# Minibinder replacements against an SMI1/KNR4 family protein

The target was an SMI1/KNR4 family protein from Photobacterium damselae.

Target sequence: MDKIREKLVSLGVNLHFLENESIYKVSNELPDKILMVIMSYRHSIIFENEIIYKPQYKTSLEDSNGDLSLETLWGLEDGNLNIFKLNDSLYHIGASKDYISIGESFGGNHVCLSKKDEGVYFFEHESEIIYKIFDSVDCFFDSLCIKNIDDKTKNMVAKSITLKF

Starting binder: MIRIRGSIPTPSVLEISRATHRELKRKIFLGGDPTPEEIDLYNGLDLALTYVQKKRPIKSFELEIEPV

All structures and binding outcomes below were predicted by computer, not measured.

## S60E

The binder replacement S60E was predicted to improve binding over the starting design. In strand 2, serine had made only a backbone hydrogen bond with target K164. Glutamate kept it and added a salt bridge to that lysine, which may have helped in this background. The mutant became the best design so far.

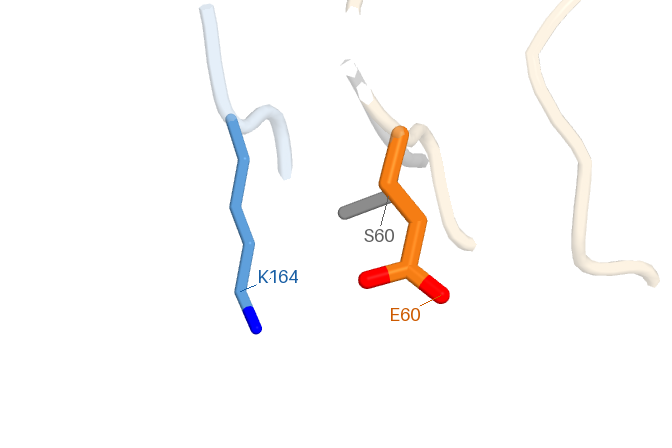
S60E beside target K164, with the old side chain gray, the new one orange and the target blue. These views use one predicted model apiece and draw its polar contacts as dashes; the text counts only contacts that most of the models share.

## M1D/E66F

M1D/E66F was disfavored by the calculation and was dropped. The binder's loop residue M1 had rested against target K159, whereas aspartate found no lasting partner. In strand 2, F66 still touched K159 and paired with the target's V157 backbone, but lost glutamate's salt bridge to K159. Neither replacement could be blamed alone.

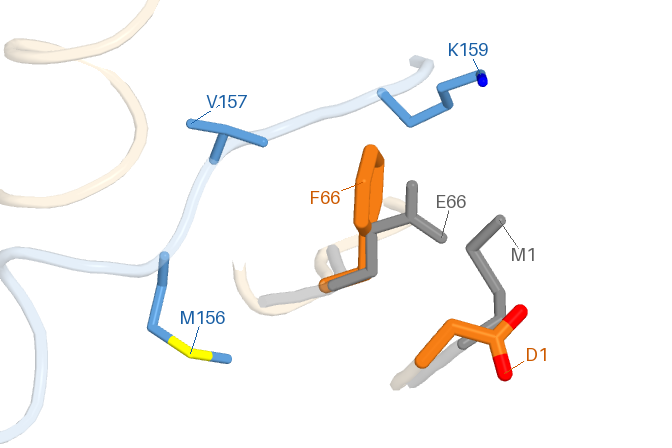
M1D/E66F with target M156, V157 and K159.

## I16M

I16M brought a large predicted loss, so isoleucine stayed. From helix 1, it had nestled against target T153, M156 and V157, while methionine no longer reached V157. Both side chains are hydrophobic, which suggested that this patch suited isoleucine's branched shape better than a flexible chain.

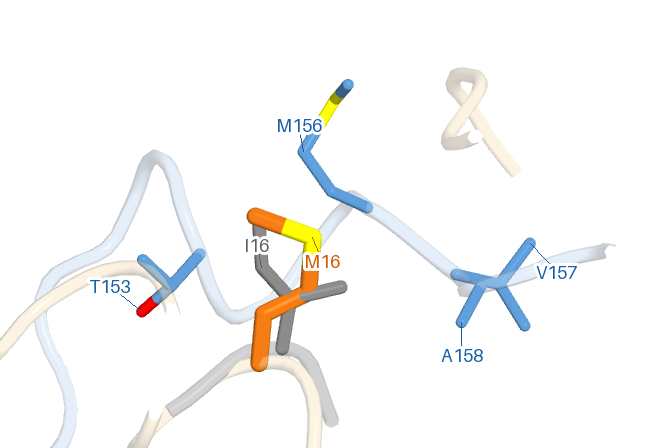
I16M with target T153, M156, V157 and A158.

## L45F

L45F was expected to reduce affinity and was not kept. Leucine in helix 2 had touched target I161, and phenylalanine reached A158 as well. However, binder L63 lost contact with target A158, and binder M1 with target K159, so the ring may have crowded the interface.

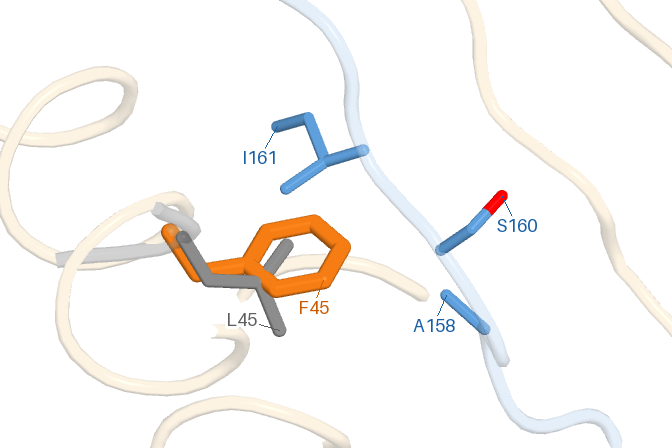
L45F with target A158, S160 and I161.

## L47M

L47M was predicted to be neutral, and leucine was retained. Either side chain in helix 2 lay against target L163 and F165, so this hydrophobic patch seemed to accept a more flexible partner of similar size.

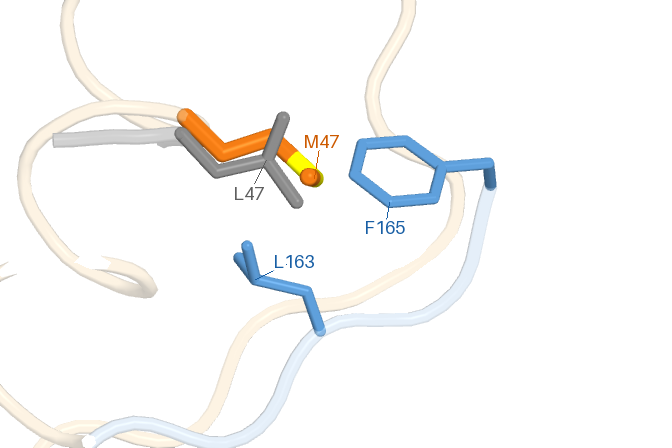
L47M with target L163 and F165.

## A48F

A48F gave a predicted gain and joined S60E in the best design so far. Alanine in helix 2 had reached only target L163, whereas phenylalanine spanned I161 and L163, probably covering more of the target strand's hydrophobic face. Target A158 also gained contact with binder I16 and L45 while losing binder L63.

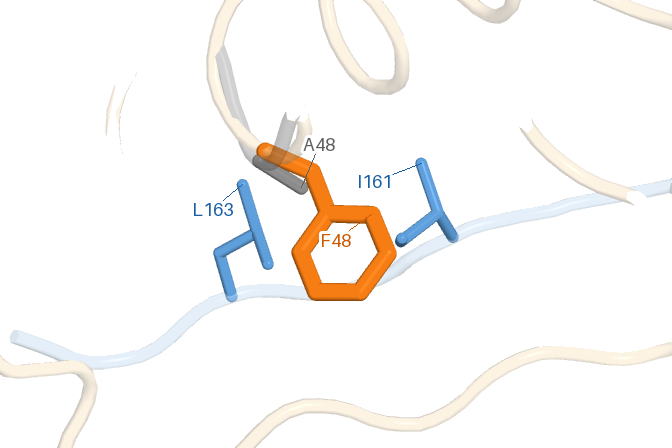
A48F with target I161 and L163.

## K59E

K59E left predicted binding about the same and was not adopted. Like lysine, glutamate in strand 2 paired with the target's K164 backbone and touched K164 and F165. It added a salt bridge to K164 without evident net benefit, while binder V68 lost contact with target V157.

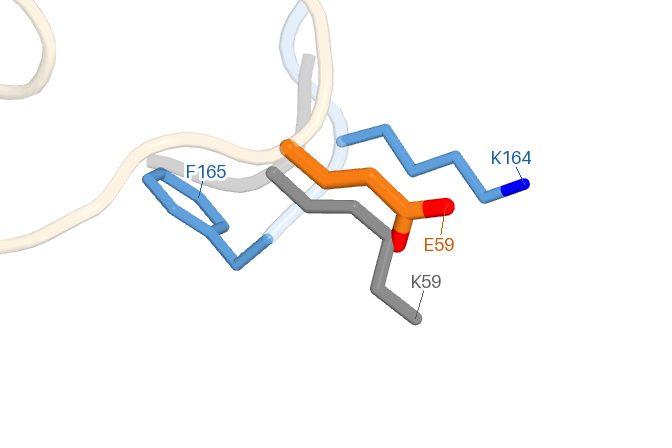
K59E with target K164 and F165.

## E64H/V68S

The calculation was indifferent to E64H/V68S, and neither replacement was kept. In strand 2, H64 preserved the hydrogen bonds to target K159 and S160 but fitted less closely against S160. At the binder's tail, S68 traded valine's packing against target N155 for another hydrogen bond to its backbone. Backbone pairing survived at both sites, which may explain the tolerance.

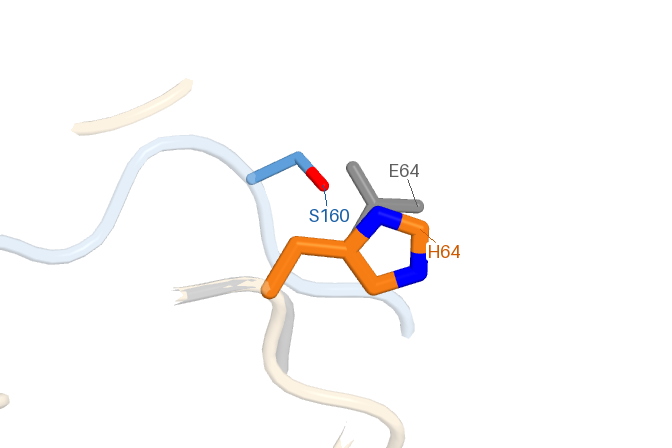
E64H with target S160.

## E15R

E15R was predicted to impair binding and was discarded. Glutamate in helix 1 had hydrogen-bonded to the target's D150 backbone and to T153. Arginine still bonded to T153 and touched target I149 and K154, but the D150 bond disappeared, as did the salt bridge from binder R18 to target E50. The site probably preferred a hydrogen-bond acceptor, which arginine's side chain cannot supply.

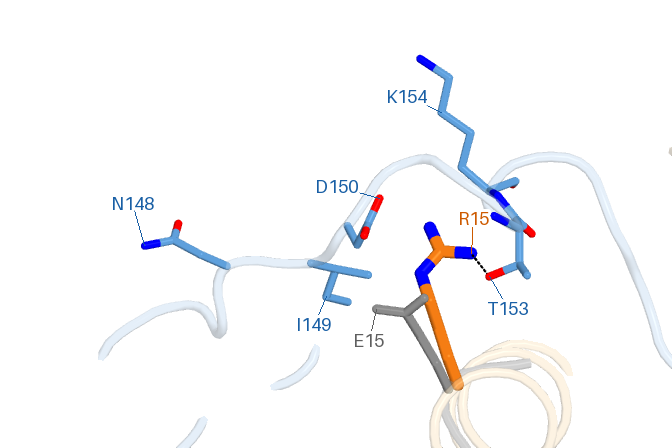
E15R with target I149, D150, T153 and K154.

## F48V

F48V was predicted to be deleterious, so phenylalanine remained. Valine still touched target I161 and L163, but binder I16 parted from target A158, and binder I58 from target F165. Taken with the alanine result, this suggested that bulk mattered here beyond simply reaching the same partners.

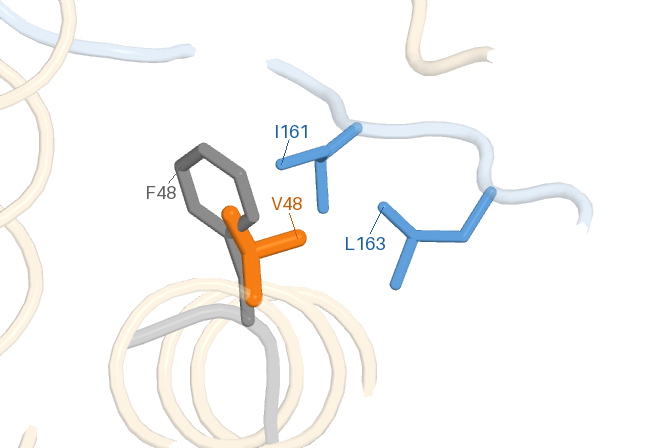
F48V with target I161 and L163.

## K54N/P67R

K54N/P67R was expected to enhance affinity, and both replacements entered the best design so far. At the end of helix 2, N54 exchanged lysine's salt bridge with target E126 for hydrogen bonds to target N109 and the G107 backbone. Nearby, binder K55 settled against target L61, and binder R56 against E126.

In strand 2, P67 had rested on target M156, whereas arginine only grazed K152, N155 and M156. Binder I16 and T20 also lost contact with target A158 and V157, respectively. A short amide suits close polar contacts, but neither replacement was tested alone, so the credit could not be assigned.

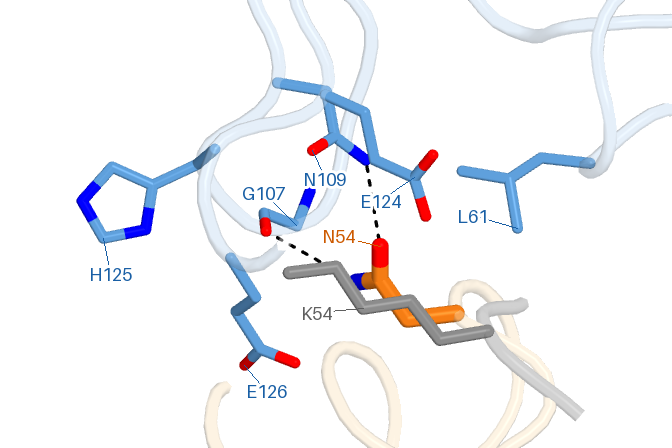
K54N with target L61, G107, N109 and E126.

## K25M

K25M produced no clear predicted change, and lysine was kept. Methionine in helix 1 maintained contact with target I46 but gave up salt bridges to target E71 and E104 and a hydrogen bond to T72. Those polar contacts may have only just repaid the cost of removing water from the charged groups.

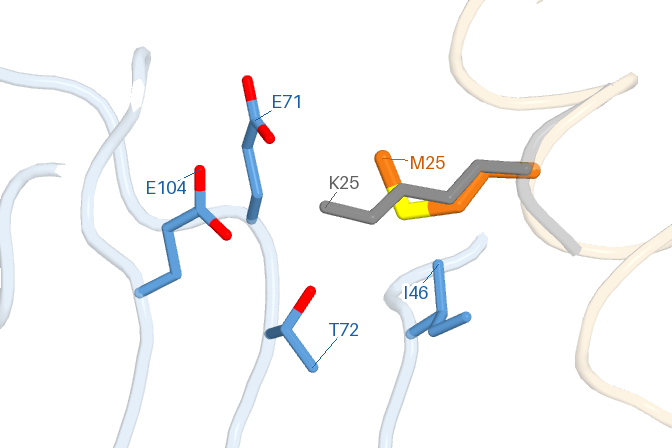
K25M with target I46, E71, T72 and E104.

## E64K/E66K

The double charge reversal E64K/E66K was predicted to be neutral and was not carried forward. K64 lost glutamate's side-chain contacts with target S160, while K66 still lay along target K159. Backbone bonds to target V157, K159 and S160 persisted, suggesting that strand pairing mattered more here than charge.

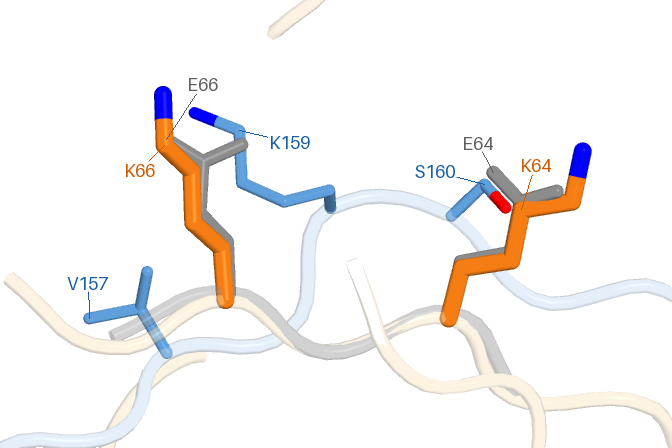
E64K/E66K with target V157, K159 and S160.

## Y51S/V68L

With Y51S/V68L, expected affinity was essentially unchanged, and the best design so far stood. Serine in helix 2 touched target F165 as tyrosine had. L68 kept contact with target V157 and the backbone bond to N155, but no longer packed against N155. Elsewhere, binder R18 and H21 gained contact with target F106, while binder K25 and K55 lost hydrogen bonds to target T72 and E62, respectively. These shifts may have offset one another.

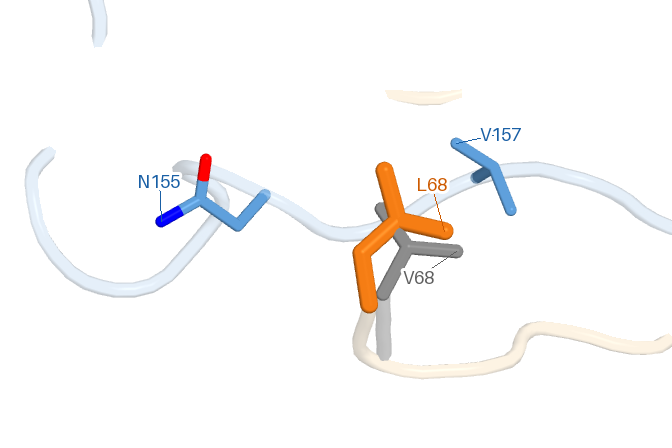
V68L with target N155 and V157.

## E66I

E66I was neither favored nor disfavored by the calculation, so glutamate stayed. Isoleucine preserved the backbone bond to target V157 and the contact with K159. It also leaned on V157, while binder M1 slipped away from K159. The extra hydrophobic contact brought no apparent advantage.

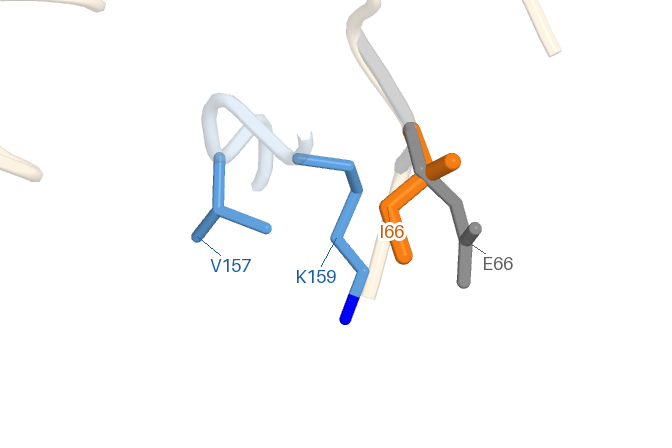
E66I with target V157 and K159.

## E60S

The reversion E60S was predicted to be neutral, and E60 was retained. Serine kept the backbone bond to target K164 but lost the salt bridge and side-chain packing. Glutamate's earlier advantage was therefore not evident in this background, and the contacts did not explain why.

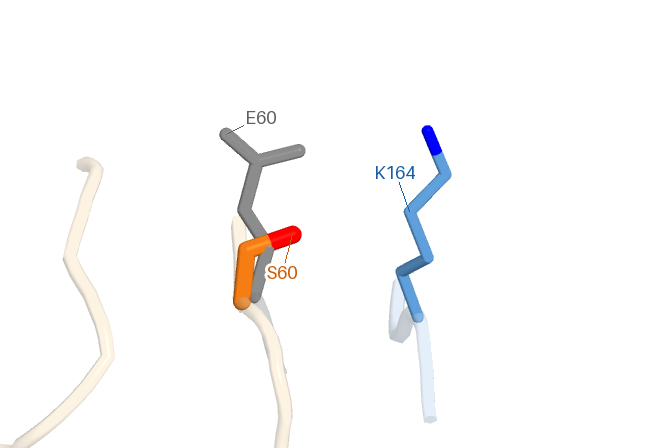
E60S with target K164.

## S60E/A48F/K54N/P67R

The best design overall carried S60E/A48F/K54N/P67R. It showed a large predicted gain over the start, and its interface was modelled with confidence.

Final binder: MIRIRGSIPTPSVLEISRATHRELKRKIFLGGDPTPEEIDLYNGLDLFLTYVQNKRPIKEFELEIERV

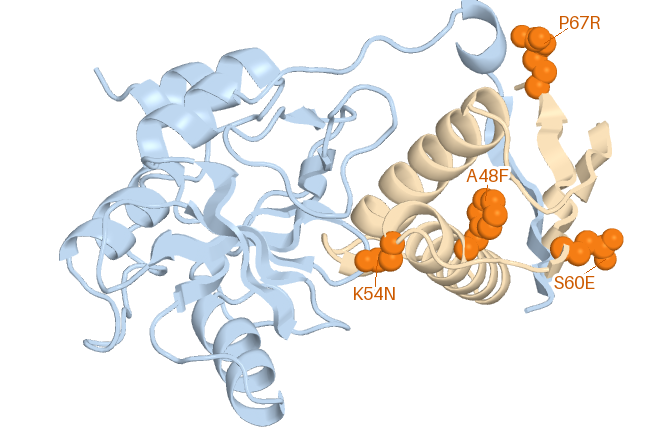
The final complex, with the target pale blue, the binder pale orange and the S60E/A48F/K54N/P67R side chains as orange spheres.

## What the target wanted from a binder

The predictions favored well-fitted hydrophobic side chains along target M156 to F165: branched isoleucine at binder position 16, leucine at 45, leucine or methionine at 47, and a large aromatic ring at 48. Among polar residues, they favored glutamate at 15, facing target D150 and T153, and asparagine at 54, facing target G107 and N109, although N54 was assessed only together with R67.

Binder strand 2 paired with the target through its backbone and tolerated varied side chains at 59, 64 and 66. Salt bridges were an unreliable guide: those of binder K25 seemed dispensable, and E60 helped only in the starting background. The changes to avoid, by these predictions, were I16M above all, along with E15R, L45F, a small side chain at 48 and the M1D/E66F combination.